Nanobody variants against the chemotaxis protein CheX

The site on Brevundimonas CheX poses a mixed chemical problem. A helix displays aliphatic side chains among charged and polar ones, and a neighbouring strand offers backbone hydrogen bonds flanked by opposite charges. A nanobody must cover the nonpolar surface without stranding polar groups away from water.

Target sequence: MSVELRLGSVLDIHAAEPLRVQLLALRGQSVVVDGSGVERLGGLCLQVLMSAQKTWASDGHSLVIEGVSRDFADQWNAFGAAGLAHPQGEAA

Starting nanobody: EVQVVESGGGLVQPGGSLRLSCAASGFSLSNIRIIVGWYRQAPGNQHERVAIIANGDIEAYPDSVKGRFTISRDNAKNTGYLQMNSLKSEDTAVYYCATIYVGRGGRQYTYWGQGTQVTVSS

Here is the predicted structure of the unmutated complex.
């Protein structure tokens, strides 16, 4: 059973706690994160999402991020160093 | 006193639409730790989460309703909403509004409304 989580357009430092709160409420089920609406991504929200992926994997569930822009994907990969299982950017 | 009150339920034909409202009192929906949620329960079933929204307009939906249901909130009116489009007979249920407080340690406290009936039938 999976759930779609739609990210808001501005993921700055003020959005980090609401994002964390939302993710905690969804814990225990597989999640598809729709990043297609994101216009601005801050480092703290990025860290919240990365921590959530590790938490979901530890729980035995998947958290997959889709629909992200190239800029989003570049930020993600630069911070992750090891890369993630496929945040989807804009079509190549 | 903390209360949530649902409204907007009713009888609708398949393919139709309804908009549910969730009026909150005794606390503010603008609190960054408050999530508004809509749940439903058909006879003989457990509650199913059909939508939740946190501040920042971060929304979540199960596959069963995504693309058809939209949750929103109006913090100025202290009210949450569920727009339900393209309704199907399997959407028939009592719909409950819930407000969920998520503490810093992750502990959750849920305040439930009394429910509003939605019936989808020709």
């Amino acid at each position: 059973m999976s759930v779609e989580l739609r990210l808001g357009s501005v993921l700055d430092i003020h959005a980090a706690e609401p994002l964390r709160v939302q993710l905690l409420a969804l814990r225990g089920q597989s999640v598809v994160v729709d990043g297609s609406g994101v216009e601005r991504l801050g480092g703290l929200c990025l860290q919240v999402l990365m921590s959530a992926q590790k938490t979901w994997a530890s729980d035995g569930h998947s958290l997959v991020i889709e629909g992200v822009s190239r800029d989003f994907a570049d930020q993600w990969n630069a911070f992750g160093a090891a890369g993630l299982a496929h945040p989807q950017g804009e079509a190549a | 006193e903390v209360q949530v009150v649902e409204s907007g339920g009713g009888l609708v034909q398949p393919g139709g639409s309804l908009r549910l409202s969730c009026a909150a009192s005794g606390f503010s929906l603008s609190n960054i730790r408050i999530i508004v949620g809509w749940y439903r329960q058909a006879p003989g079933n457990q509650h199913e989460r059909v939508a939740i929204i946190a501040n920042g307009d971060i929304e979540a939906y199960p596959d069963s309703v995504k693309g058809r249901f939209t949750i929103s909130r109006d913090n100025a009116k202290n009210t949450g909403y569920l727009q339900m489009n393209s309704l199907k007979s399997e959407d028939t249920a009592v719909y409950y509004c819930a407000t969920i407080y998520v503490g810093r340690g992750g502990r959750q406290y849920t305040y439930w409304g009394q429910g509003t009936q939605v019936t989808v039938s020709s």

All structures and outcomes here come from a structural model, so they are plausible predictions that no experiment has checked. Numbering is sequential along each chain and follows no antibody scheme.

At the start, the binder's CDR2 runs along target strand residues E4 to R6 and reaches the helix at P18, L19, Q22 and L26. CDR1 meets target E17 and V21, while CDR3 meets target R20, V21 and L24. Each candidate is made from, and compared with, the best design so far, called the incumbent.

Candidate 1. R33K with V102K underperforms the starting design in silico. Binder R33 forms a salt bridge with target E17, and binder V102 rests on target V21 and L24. Lysine keeps the charge at 33 but brings a new one to a nonpolar patch at 102, a plausible cost, although the variant cannot be placed reliably.

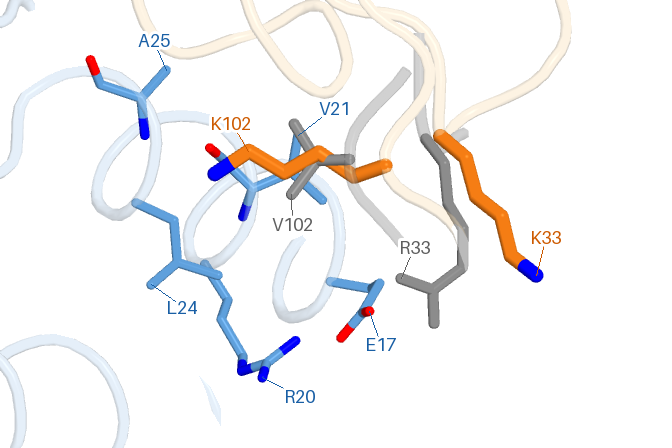
R33K and V102K, laid onto the earlier pose near target E17, V21 and L24, with old side chains gray, new ones orange and target residues blue. Throughout, dashed lines are the polar contacts of just the one model drawn; the text follows the consensus of the predictions, so the two can differ.

Candidate 2. A60E plus G106Y is expected to give a weaker binder. Binder A60 sits against target L5 and L26, whereas G106 only grazes target L24. No dependable pose emerges, but pushing a carboxylate between leucines seems the likelier problem.

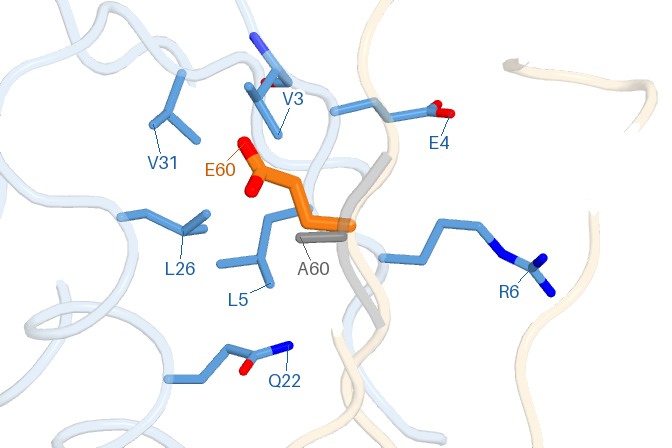
A60E, overlaid on the earlier pose beside target L5 and L26.

Candidate 3. With I35H and V102I, the design underperforms in silico. Both original side chains touch target V21. Histidine introduces a polar ring and isoleucine adds bulk, so either could upset the fit, and the new arrangement is too uncertain to tell.

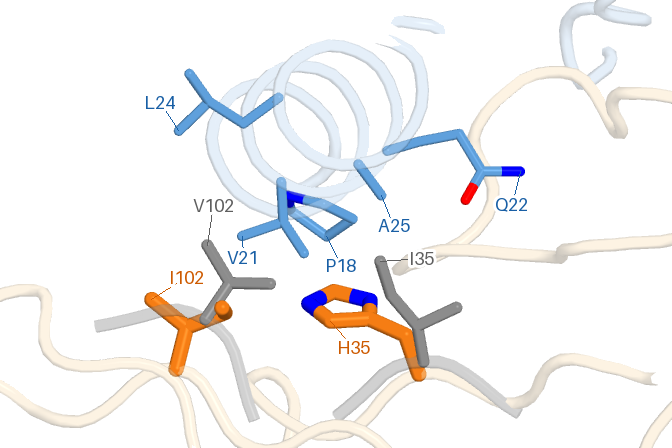
I35H and V102I, superimposed on the earlier pose around target V21, Q22 and L24.

Candidate 4. G106E performs about level with the incumbent in silico, and the starting design stays. The glycine has little contact with target L24 to lose, which may explain the indifference. Where the glutamate would lie is unresolved.

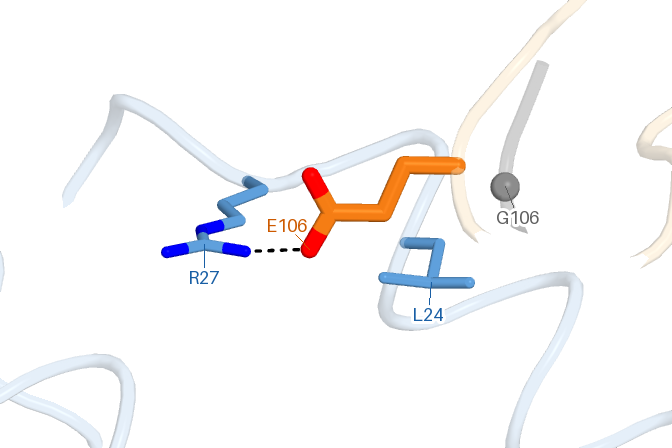
G106E with target L24 and R27.

Candidate 5. E59S outperforms the start by a wide margin in silico and becomes the incumbent. Binder E59 holds target R6 through both a backbone-to-backbone hydrogen bond and a salt bridge, and serine keeps only the backbone bond. The contacts do not explain the gain. Possibly a small, neutral side chain lets the strands pair at a lower cost in lost hydration.

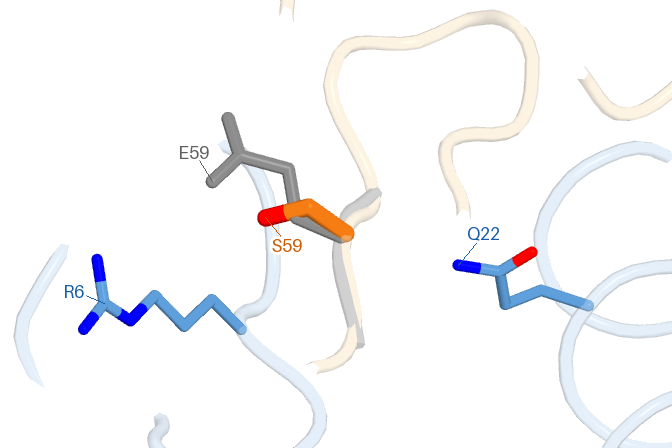
E59S with target R6 and Q22.

Candidate 6. I53V and Y61F together are expected to weaken binding. Position 53 just brushes target Q22 with either side chain. Binder F61 retains the backbone hydrogen bond to target E4 but loses the tyrosine's packing against target R6. That suggests the hydroxyl helps seat the ring, though a contribution from I53V cannot be excluded.

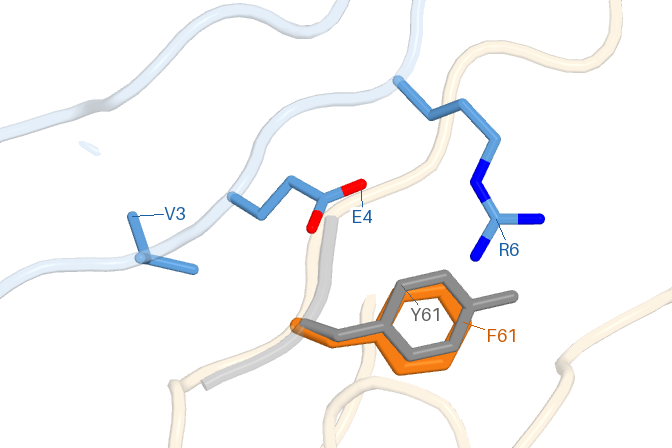
Y61F alongside target V3, E4 and R6.

Candidate 7. I52Y with Q108W underperforms heavily in silico. In the incumbent, binder I52 lies against target Q22 and L26 and has a backbone hydrogen bond with Q22, while binder Q108 bonds to the backbone of target L24. The large aromatic rings may crowd these contacts, but the model settles on no clear pose.

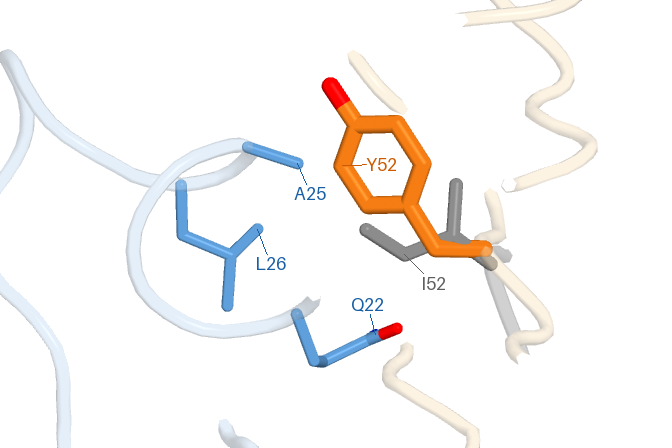
I52Y near target Q22, A25 and L26.

Candidate 8. Combining I58P and S59T is expected to make a far weaker binder. Binder I58 nestles among target L5, P18, L19 and Q22 and shares a backbone hydrogen bond with Q22, next to where S59 pairs with target R6. Proline has no amide hydrogen and restricts the backbone, so it could distort this whole stretch. Without a reliable pose, threonine also remains suspect.

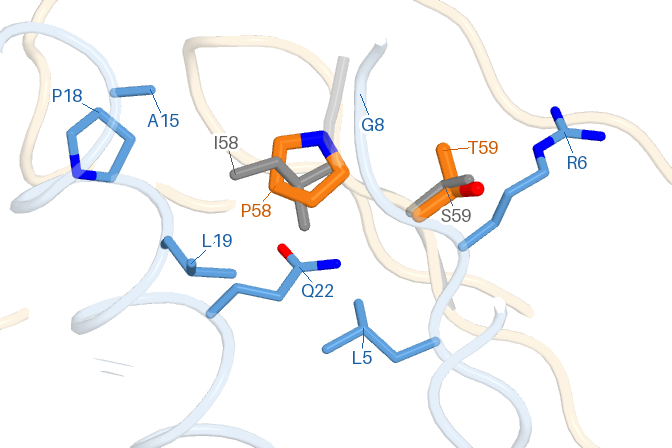
I58P and S59T among target L5, R6, P18, L19 and Q22.

Candidate 9. I35L with G103S strongly outperforms the incumbent in silico, and both edits carry forward. Binder L35 keeps the contact with target V21 and extends to Q22, while position 103 still only skims target R20. Elsewhere, binder R33 gains packing on target E17, and binder I52 loses its packing on target Q22 and L26. Leucine branches farther from the backbone and may fit the helix better, although its effect is not isolated.

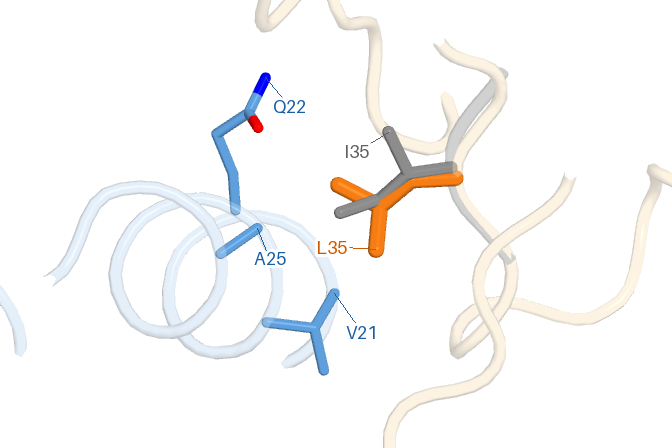
I35L facing target V21, Q22 and A25.

Candidate 10. A60K alone underperforms severely in silico. The alanine's methyl group meets target L5 and L26, and the lysine variant has no trustworthy placement. A long, charged side chain probably suits neither the space nor the chemistry there, consistent with the earlier A60E candidate.

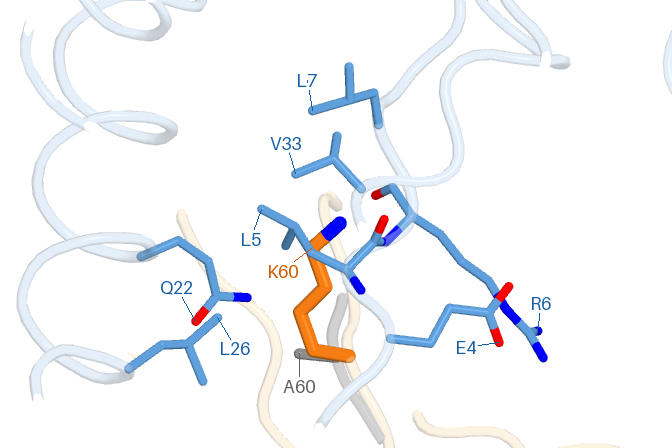
A60K, laid onto the earlier pose near target L5, Q22 and L26.

Candidate 11. A much weaker binder is expected from S59T with A60S. Binder T59 preserves the backbone bond to target R6. Binder S60 still touches target L26 but trades packing on L5 for a hydrogen bond to the backbone of target E4, and binder R104 gains a backbone bond with target R20. The added bonds may not repay the lost nonpolar contact, or the branched threonine may be the burden.

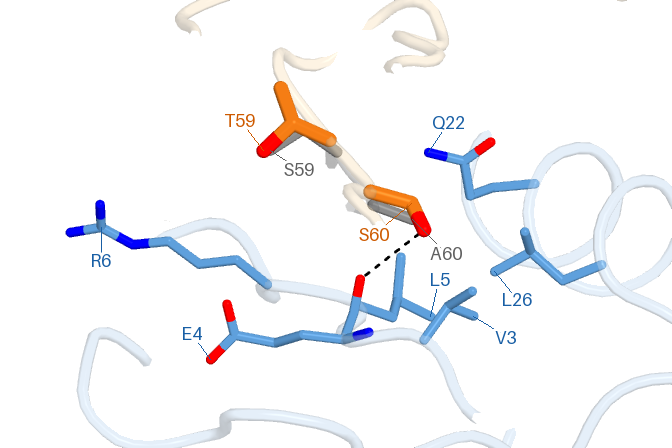
S59T and A60S beside target E4, L5, R6 and L26.

Candidate 12. L35D greatly underperforms in silico. The leucine covers target V21 and Q22, and with aspartate the model finds no convincing complex. A short carboxylate would likely give up that packing and be costly to bury.

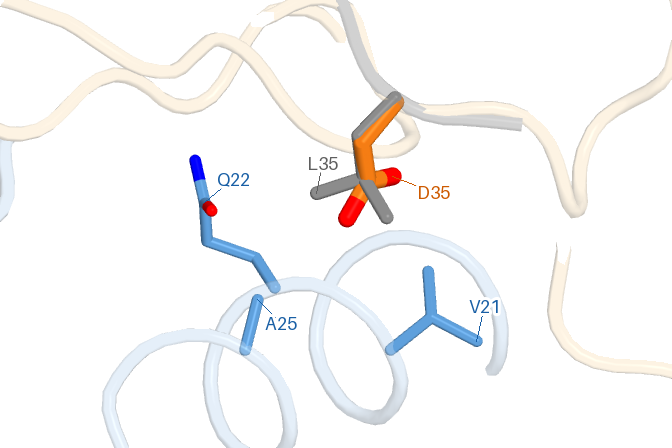
L35D, overlaid on the earlier pose at target V21, Q22 and A25.

Candidate 13. N55F plus V102M roughly matches the incumbent in silico, and neither edit is kept. Binder F55 lies on target P18 as the asparagine does, and M102 adds target A25 to the valine's contacts with V21 and L24. These positions appear to accept larger nonpolar groups without net benefit, unless opposing effects cancel.

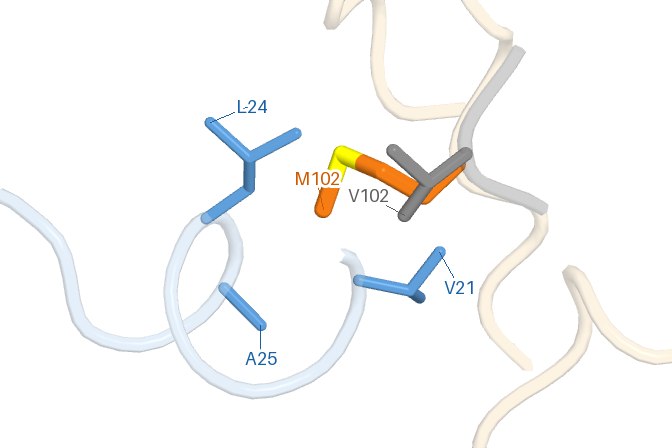
V102M with target V21, L24 and A25.

Candidate 14. A54V is expected to bind far more weakly. Binder A54 touches target P18, and valine also reaches V21 and Q22. However, binder R33 and N55 lose their packing on target E17 and P18 respectively, and binder I58 loses its backbone bond with target Q22. The extra bulk seems to act as a wedge, gaining contacts at its neighbours' expense.

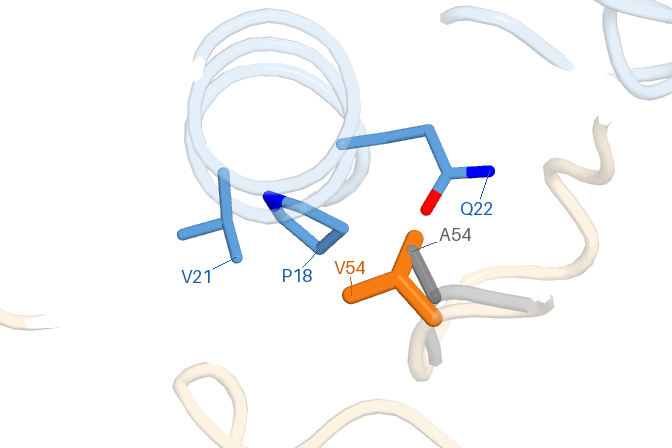
A54V against target P18, V21 and Q22.

Candidate 15. I58V together with Y61R underperforms by a large margin in silico. Valine shortens the side chain that fills the space among target L5, P18, L19 and Q22. Arginine replaces a ring resting on target R6 with a like charge. Either could hurt, and the variant's geometry remains uncertain.

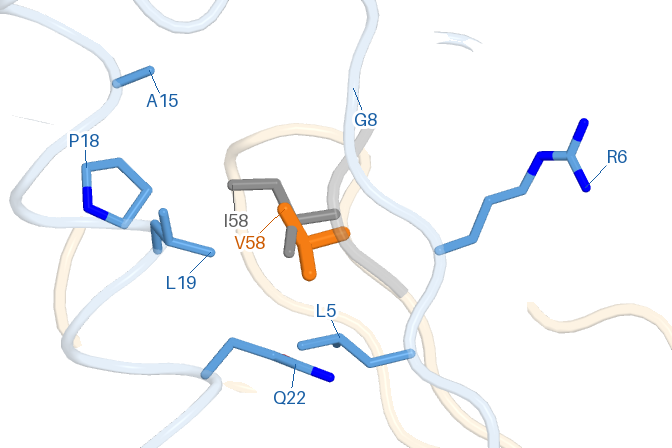
I58V among target L5, P18, L19 and Q22.

Candidate 16. I32P with S103D is expected to be a stronger binder and takes over as the incumbent. Binder P32 maintains the isoleucine's contacts with target E17 and P18. Binder D103 turns a marginal contact with target R20 into a backbone hydrogen bond, and binder I52 regains packing on target Q22. Proline may stiffen CDR1 and aspartate may complement the arginine's charge, but their shares cannot be separated.

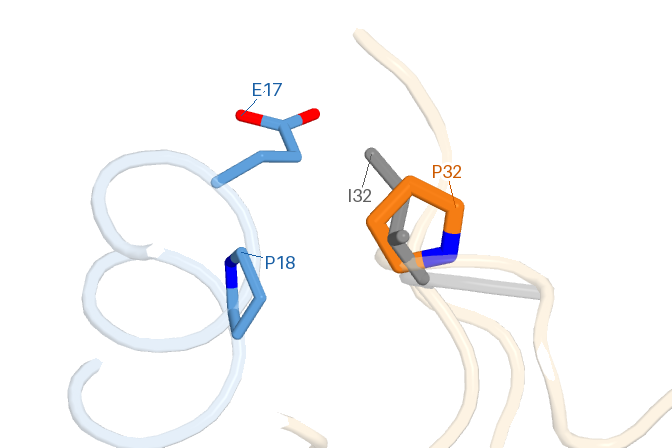
I32P next to target E17 and P18.

Candidate 17. I58Q underperforms the incumbent in silico. Glutamine keeps the contacts with target L19 and Q22, including the backbone bond, but leaves P18 and reaches L5 and L7. Binder L35 picks up target A25, while binder I52 and Y61 lose packing on target Q22 and R6 respectively. A polar amide probably suits this leucine-rich recess less well.

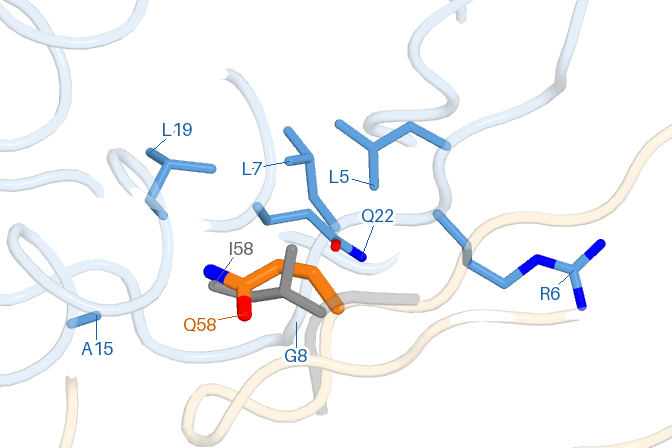
I58Q surrounded by target L5, L7, L19 and Q22.

The best design overall is candidate 16, which differs from the start by I32P, I35L, E59S and G103D. It far outperforms the start in silico, and its interface is predicted with confidence.

Final sequence: EVQVVESGGGLVQPGGSLRLSCAASGFSLSNPRILVGWYRQAPGNQHERVAIIANGDISAYPDSVKGRFTISRDNAKNTGYLQMNSLKSEDTAVYYCATIYVDRGGRQYTYWGQGTQVTVSS

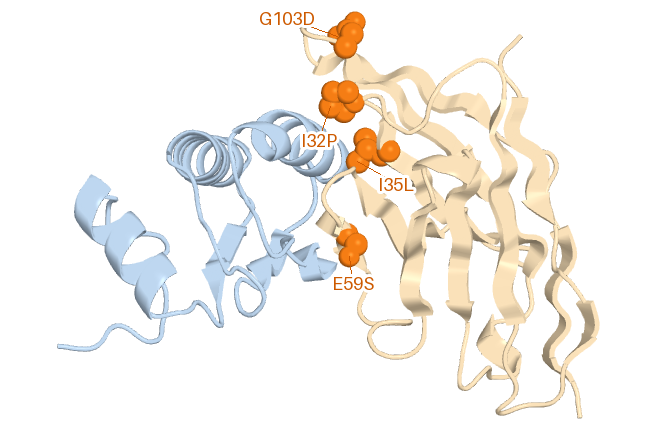
The whole final complex, with the target pale blue, the binder pale orange and the side chains that differ from the start as orange spheres.

Against CheX, the predictions favor a binder that pairs with the strand through its backbone and covers the helix with closely sized nonpolar side chains. Binder positions 59 and 61 pair with target R6 and E4. Serine is preferred to glutamate at 59 despite the lost salt bridge, and tyrosine appears best kept at 61. Against the helix, the favored binder residues are isoleucine at 58, alanine at 54 and 60, and an aliphatic residue at 35, probably leucine.

Around that core, binder R33 and K66 form salt bridges with target E17 and E4, while binder R49 and Q108 bond to the backbone of target A25 and L24. Binder P32 and D103 are favored as a pair, and position 102 seems to suit a nonpolar group over target V21. The predictions argue against charged replacements at binder 35 and 60, added bulk at 54 and a polar side chain at 58. With less certainty, because those edits come in pairs, they also disfavor proline at 58, threonine at 59 and large aromatics at 52 and 108.